Client: Which surface of the target does this antibody cover?

Consultant: The target is a CBS domain-containing protein from Methanococcaceae, and the Fv covers a helix with its neighbouring strands and loops, mixing charged and hydrophobic side chains. Every structure and outcome here comes from evaluating computer models, with nothing measured.

Client: The target sequence is: MENLENALGKYHNIKLKHVIPPVDMMPVVCYNDPIIKVMELLRSRHHVWVINCKEEGSLLGVIKYLSVIDFLLPPDKHNLYIGSTRSALKSVIGGAKTAKEVMEKNALTINHNSTVIDALLKMKRYNVQILAVLNDEERLIGEISLKILIDKFLSLCLAQE

The starting antibody is: VH: QVKLVQSGAEVKKPGASVKVSCKASGYTSLSNIIAWVRQAPGQGLEWIGEILSNGGRKNYAQKFQGRATMTADTSTSTVYMELSSLRSEDTAVYYCARLSLNRNAFDVWGQGTTVTVSS VL: DIQMTQSPSSLSASVGDRVTITCQASQDVSTSLNWYQQKPGKAPKLLIYYNDKLHSGVPSRFSGSGSGTDYTFTISSLQPEDIATYYCQQNFDLPVTFGGGTKVEIK

This is the structural model for those sequences.
Amino acid sequence: MENLENALGKYHNIKLKHVIPPVDMMPVVCYNDPIIKVMELLRSRHHVWVINCKEEGSLLGVIKYLSVIDFLLPPDKHNLYIGSTRSALKSVIGGAKTAKEVMEKNALTINHNSTVIDALLKMKRYNVQILAVLNDEERLIGEISLKILIDKFLSLCLAQE
Amino acid sequence: QVKLVQSGAEVKKPGASVKVSCKASGYTSLSNIIAWVRQAPGQGLEWIGEILSNGGRKNYAQKFQGRATMTADTSTSTVYMELSSLRSEDTAVYYCARLSLNRNAFDVWGQGTTVTVSS
Amino acid sequence: DIQMTQSPSSLSASVGDRVTITCQASQDVSTSLNWYQQKPGKAPKLLIYYNDKLHSGVPSRFSGSGSGTDYTFTISSLQPEDIATYYCQQNFDLPVTFGGGTKVEIK
């Protein structure tokens, strides 16, 4: 009981910039990267962040694991029954092959100076398990997940003995 | 660069419904969470609720739960707020506002929509 | 719900005066406290976010400070164009709540 109360007192006030994993562990693509690169990352992760590599990593969106279904399904409204015009249809279908063309623009974010309690409240408010972490210039510097927050809580409990 | 343009003024009778629109133009890449805030004549600001512009998660203030309904049309970048069972105390200017998640603040506001409820 | 108590409700000051407005939250809002300016007939405009951060394009005479439950908004040298009503707002927890407003007038 004392260990849990002490851990909670420290835990809620930790700033996110001190909890997020190293940047190189974060699944990221540039907006013009091909979908195959996104699918490679989704083999082991449930999301991929999409950034503008030409503007110093500003966040543009997110591609979620379940969105892969839409990539793998045939187009509902565009049948490829047209014989000699198939090459024209390939150019239209080929246009949906970059991260930007399939990403969701509604990526949920939090500032790196926010605290653990802010992240937990935002996760509850928007019913999400992960948030992109941005610096004050709105550049993507990390991610925070409920798993990371649980791991941090448990590590503080163990440190209390 | 982000602008929010709202629908025009409405005059309604008690018991009716009103639906106000909020169209976003210009874009930031990040999540578009649109809140609705109202201001009765001579009064302060009252948060009604918020919606993700993709039509997903919605949050309402308890006072408006069951009377307010927010929806989104992603093809037109438009969010709607409908208030039912109108009363005279619902007379107010209704604002939409974009929540900047990084600033945790409403950084862009619509021009406001006046809704008048009178018999 | 987090109650936001803003004071004073109105004030009059001369051009060049230092103006101070206070906002008290019913519980700790973890510096998730914003300040807005609203001129008559206009939508509110963001001035200060996260307690003390100046929004883009806002004159440096506006500032915020505070922590926990007690927050202060300051206009260092009041200008004629600062005639407006000012609102504090917490966005720490739902529902989002605003202070009652402070109407600032020139003597």

How are residues labelled?

Consultant: Sequentially along each chain. HC and LC mark the antibody's heavy and light chains; unmarked residues are the target's. Each design is compared with its parent, the best so far.

Client: Is HC N32→L + HC E50→R + HC N102→L likely to harm binding?

Consultant: Yes, likely very harmful. No reliable pose emerges. In the parent, HC N32 hydrogen-bonds through its backbone to N106, HC E50 forms a salt bridge with R125, and HC N102 bonds to N111 and the N135 backbone. Arginine plausibly repels R125, and leucine's side chain cannot hydrogen-bond.

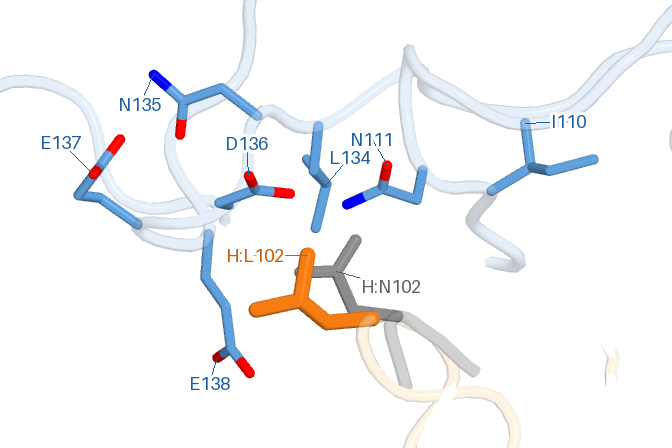
HC N102→L is overlaid on the parent's pose near N111, L134 and E138, with the old side chain gray, the new orange and target residues blue. These views use one predicted model apiece and draw its polar contacts as dashes; some don't hold up in repeat predictions, and the text doesn't count them.

Client: Is HC L30→K + HC N32→G + HC I33→L a stronger binder in the predictions?

Consultant: No, it's predicted to be weaker. In CDR-H1, HC K30 gives up leucine's hydrophobic contact with L59, and HC G32 loses the bond to N106. HC L33 still touches Y126, but HC E50 and HC L52 no longer do.

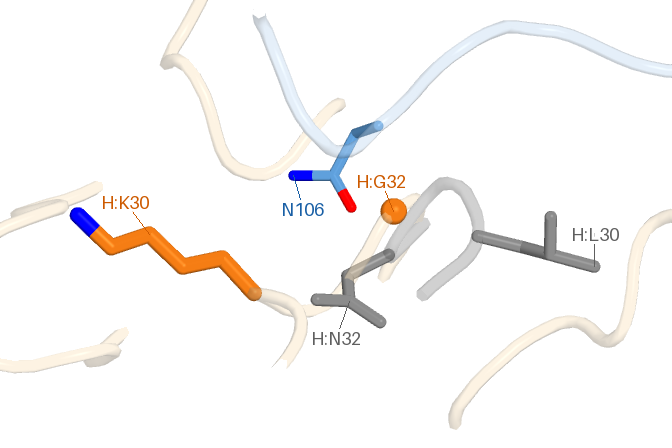
HC L30→K + HC N32→G appear near N106, with the parent overlaid on the new pose.

Client: With HC S29→D + HC L99→F + LC Y50→F, would you expect stronger or weaker binding?

Consultant: Weaker, as modelled. HC F99 gains contact with R125, but HC D29 loses serine's contact with L60. LC F50 lacks the hydroxyl that probably made the lost bond to S114.

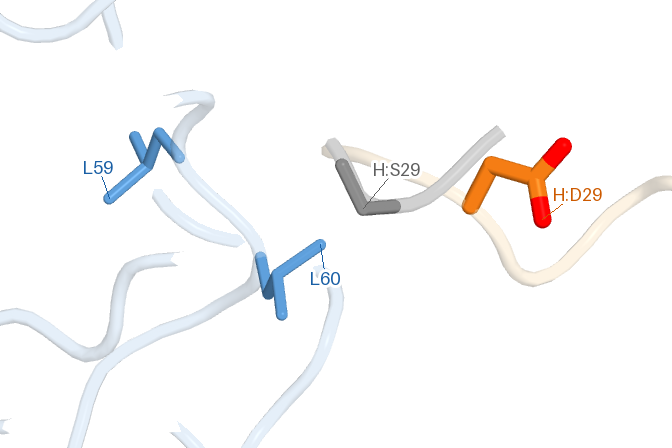
HC S29→D is shown with L59 and L60.

Client: Would HC L30→E + HC L99→Y + LC D93→P be a stronger or weaker candidate?

Consultant: Weaker, the models suggest. HC Y99 rests against R125 and Y126, and LC P93, like the aspartate, only grazes L121. However, HC E30 trades the L59 contact for a spot near E138, where the negative charges may repel.

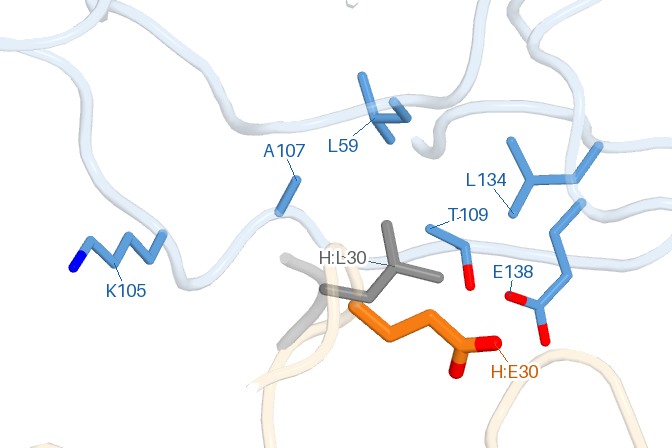
HC L30→E is shown with L59, K105 and E138.

Client: Is HC I33→V + HC N104→D + LC S30→N likely to harm binding?

Consultant: No, likely beneficial, and this becomes the parent. HC V33 keeps the Y126 contact. In CDR-H3, HC D104 turns a glancing contact with K122 into a salt bridge. In CDR-L1, LC N30 hydrogen-bonds to T115 and D118, which serine only brushed. Both gains plausibly help, though their shares can't be separated.

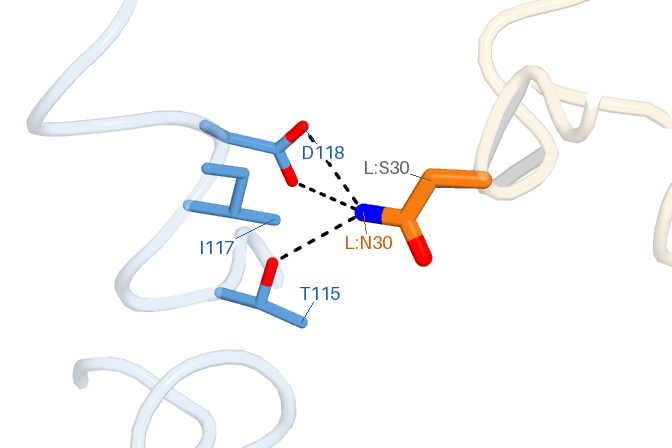
LC S30→N is shown with T115, I117 and D118.

Client: Is HC L30→E + HC R57→Y + LC Y50→D predicted to bind more strongly?

Consultant: No, it's predicted to be far weaker, with no dependable pose. HC L30 only skims N106 in this parent, but HC R57 bonds to the R125 backbone and LC Y50 to S114. Those contacts are at risk, though the cause remains unclear.

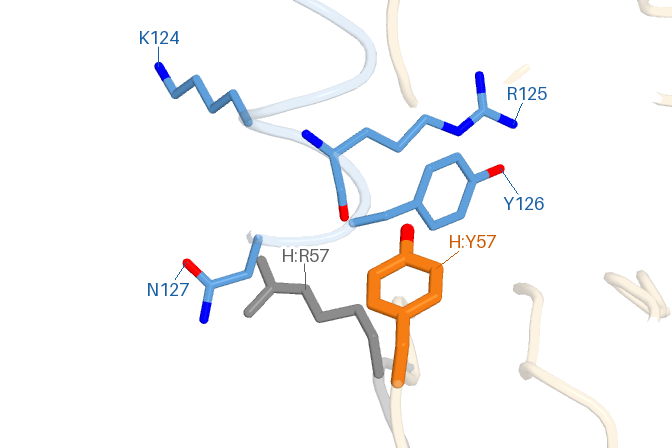
HC R57→Y is overlaid on the parent's pose beside R125, Y126 and N127.

Client: If HC S29→R + HC N54→D + LC N30→D were made, what would you expect?

Consultant: Weaker predicted binding. HC R29 gains a salt bridge with E138, and HC D54 a hydrogen bond to N106. But LC D30, while still bonding to T115, swaps its D118 bond for probable repulsion. HC E50 also loses its bond to Y126.

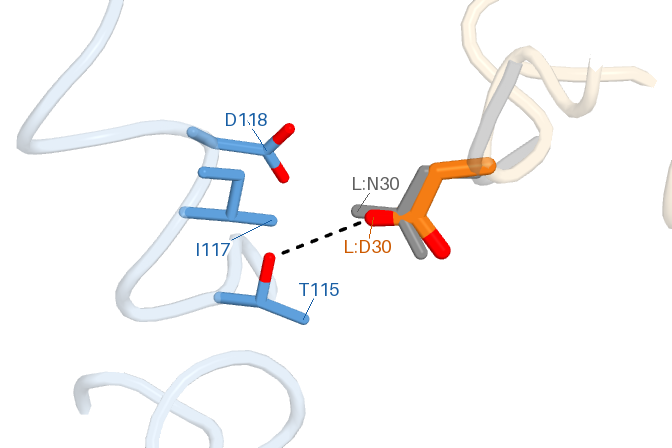
LC N30→D is shown with T115, I117 and D118.

Client: Would HC N32→T + HC V33→I + HC L52→F make a stronger or weaker candidate?

Consultant: Much weaker, it seems from the models, which settle on no trustworthy pose. In the parent, HC N32 touches N106, while HC V33 and HC L52 touch Y126. Enlarging both might crowd that tyrosine, although the starting antibody accommodates HC I33.

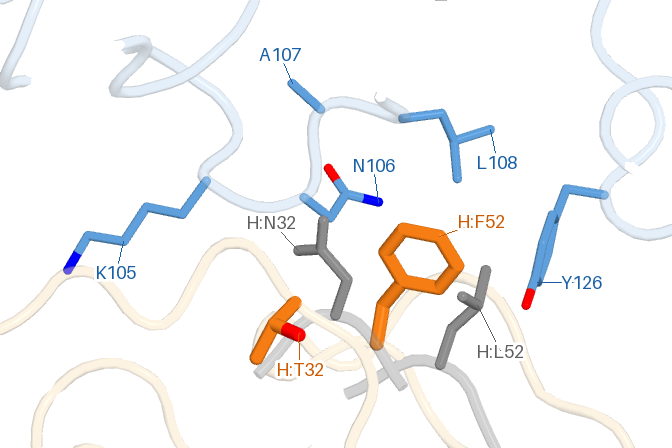
HC L52→F + HC N32→T are shown with N106, L108 and Y126.

Client: Is HC L30→Q + HC L101→Y + LC N30→R likely to harm binding?

Consultant: Yes, likely very harmful. HC Q30 stays peripheral, LC R30 replaces its hydrogen bonds with a D118 salt bridge, and HC Y101 adds N106 to leucine's contacts. Yet the pose shifts, and HC E50 leaves Y126. The larger ring may displace its neighbours.

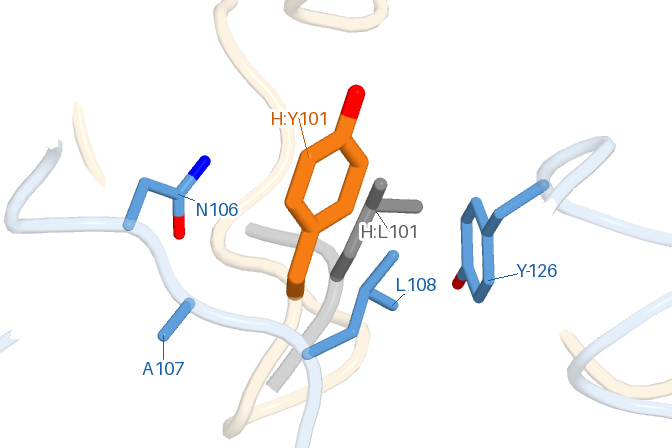
HC L101→Y appears with N106, L108 and Y126, with the parent overlaid on the new pose.

Client: Is HC N32→Q + HC R57→W + LC Y50→A a stronger binder in the models?

Consultant: No, it's modelled as much weaker, and in a different pose. HC Q32 and LC A50 lose their holds on N106 and S114. HC W57 lies along the helix from D118 to Y126, but that evidently doesn't compensate.

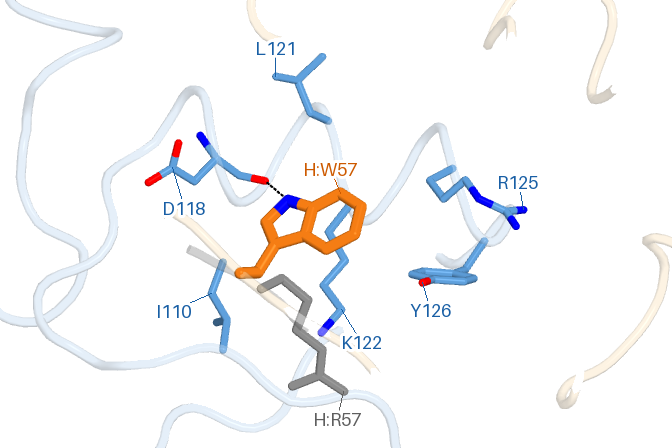
HC R57→W appears with D118, K122, R125 and Y126, with the parent overlaid on the new pose.

Client: With HC L52→T + HC R103→L + LC V96→L, would you expect stronger or weaker binding?

Consultant: Far weaker, by prediction. HC T52 still touches Y126, and LC L96 reaches R125 better than valine. But HC L103 cannot replace arginine's salt bridge with E138, a plausible source of the drop.

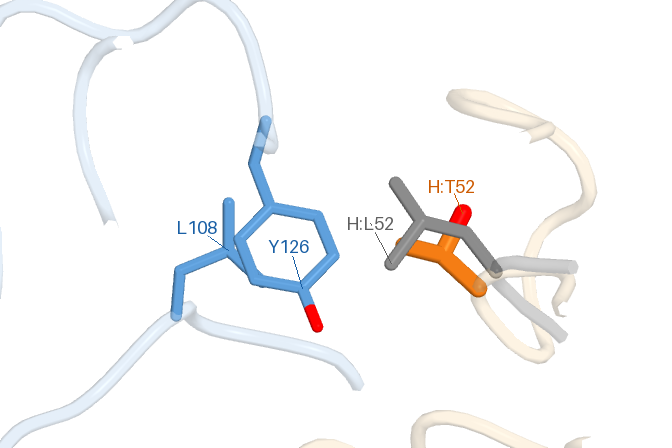
HC L52→T is shown with L108 and Y126.

Client: Would HC N54→R + LC L94→R + LC V96→P be a stronger or weaker candidate?

Consultant: Much weaker, the predictions indicate, with no convincing pose. In the parent, HC N54 touches N106, LC L94 lies against R125, and LC V96 grazes it. Arginine beside R125 could be repelled, and proline may distort CDR-L3.

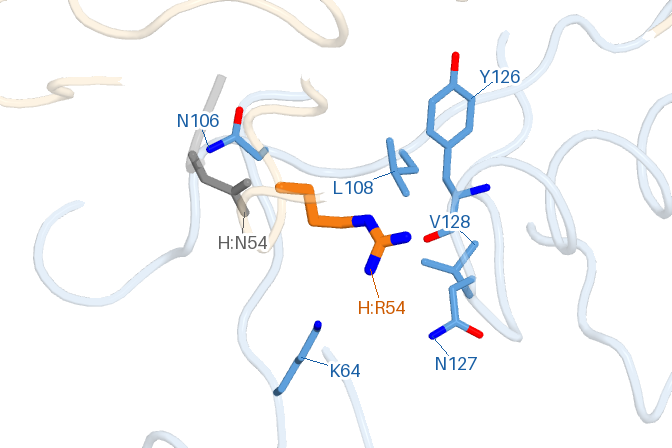
HC N54→R is overlaid on the parent's pose near K64, N106 and Y126.

Client: Is HC R57→Q + LC S32→K + LC N91→D likely to harm binding?

Consultant: No, likely beneficial, so this becomes the parent. HC Q57 keeps Y126 while giving up N127 and the R125 backbone bond. LC K32 reaches where serine made no lasting contact, bonding to S114 and pairing with D118. LC D91 turns a hydrogen bond to R125 into a salt bridge. Matching the helix's charges probably helps.

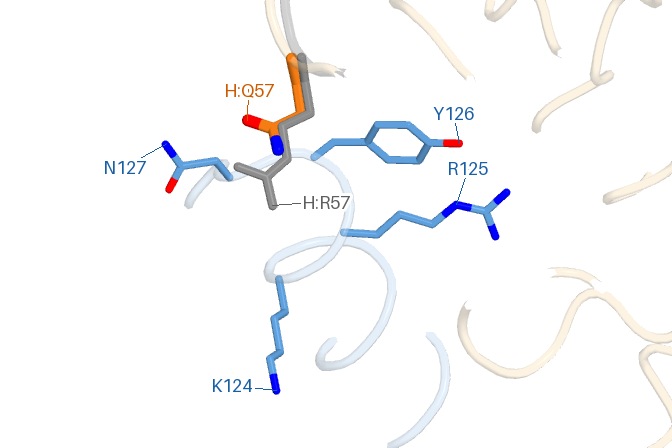
HC R57→Q is shown with R125, Y126 and N127.

Client: Is HC N54→E + HC D104→F + LC K32→N predicted to be a stronger binder?

Consultant: No, it's predicted to be weaker. HC E54 still touches N106, but the salt bridges to K122 and D118 disappear. HC F104 offers only packing against K122 and Y126, and LC N32 only a hydrogen bond to D118. That suggests the charges matter.

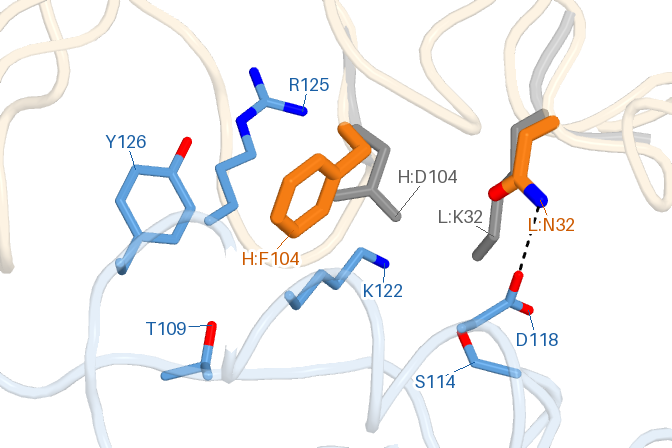
HC D104→F + LC K32→N are shown with S114, D118, K122 and Y126.

Client: If HC S29→W + HC N59→W + HC L101→T were made, what would you expect?

Consultant: Much weaker predicted binding. HC W29 finds no stable partner, and HC W59 trades the R125 backbone bond for contact with K124. HC T101 keeps L108 and K122 and bonds to the A107 backbone, but loses Y126, as does HC E50. Leucine may simply fit best between L108 and Y126.

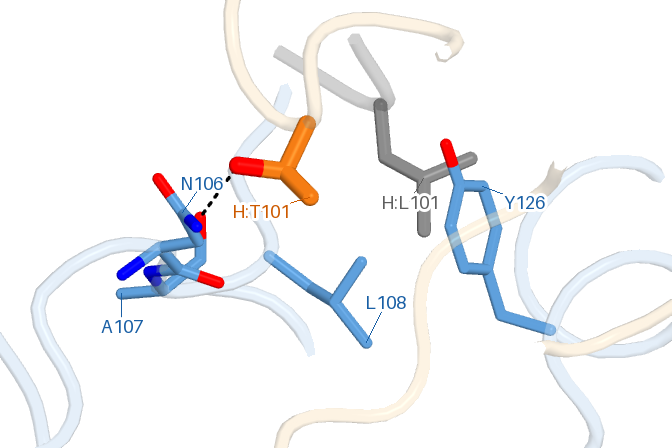
HC L101→T appears with A107, L108 and Y126, with the parent overlaid on the new pose.

Client: Which design comes out best overall?

Consultant: The one carrying HC I33→V + HC R57→Q + HC N104→D + LC S30→N + LC S32→K + LC N91→D. It is predicted to bind better than the start, with a confidently modelled interface.

Its sequence is: VH: QVKLVQSGAEVKKPGASVKVSCKASGYTSLSNVIAWVRQAPGQGLEWIGEILSNGGQKNYAQKFQGRATMTADTSTSTVYMELSSLRSEDTAVYYCARLSLNRDAFDVWGQGTTVTVSS VL: DIQMTQSPSSLSASVGDRVTITCQASQDVNTKLNWYQQKPGKAPKLLIYYNDKLHSGVPSRFSGSGSGTDYTFTISSLQPEDIATYYCQQDFDLPVTFGGGTKVEIK

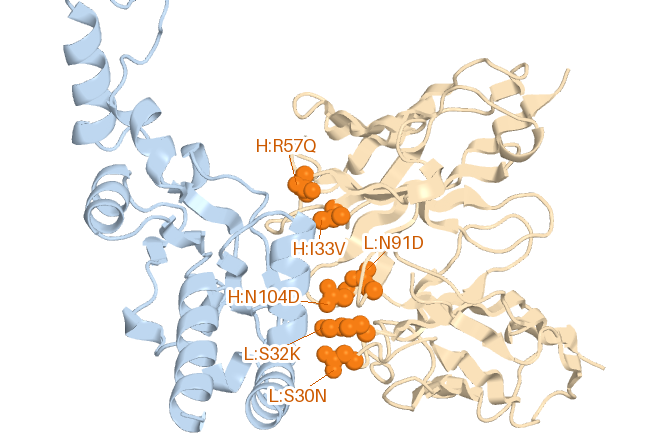
The whole final complex shows the target in pale blue, the antibody in pale orange and the mutated side chains as orange spheres.

Client: What does this target want from a binder?

Consultant: The predictions favor complementary charges: HC E50 and LC D91 for R125, HC D104 for K122, LC K32 for D118, and HC R103 for E138. They favor medium-sized aliphatic side chains around Y126, at HC 33, 52 and 101, with further hydrophobic contact from LC F92 on I117 and L121, and LC L94 on R125. Asparagines at LC 30, HC 59 and HC 102 supply hydrogen bonds to T115 and D118, the R125 backbone, and N111, respectively.

They disfavor like charges near D118, E138 or probably R125, bulky rings at HC 57 or 101, replacing HC N32 or LC Y50, and loosening HC E50's hold on Y126. Since mutations always come in groups here, each single-position preference remains an inference.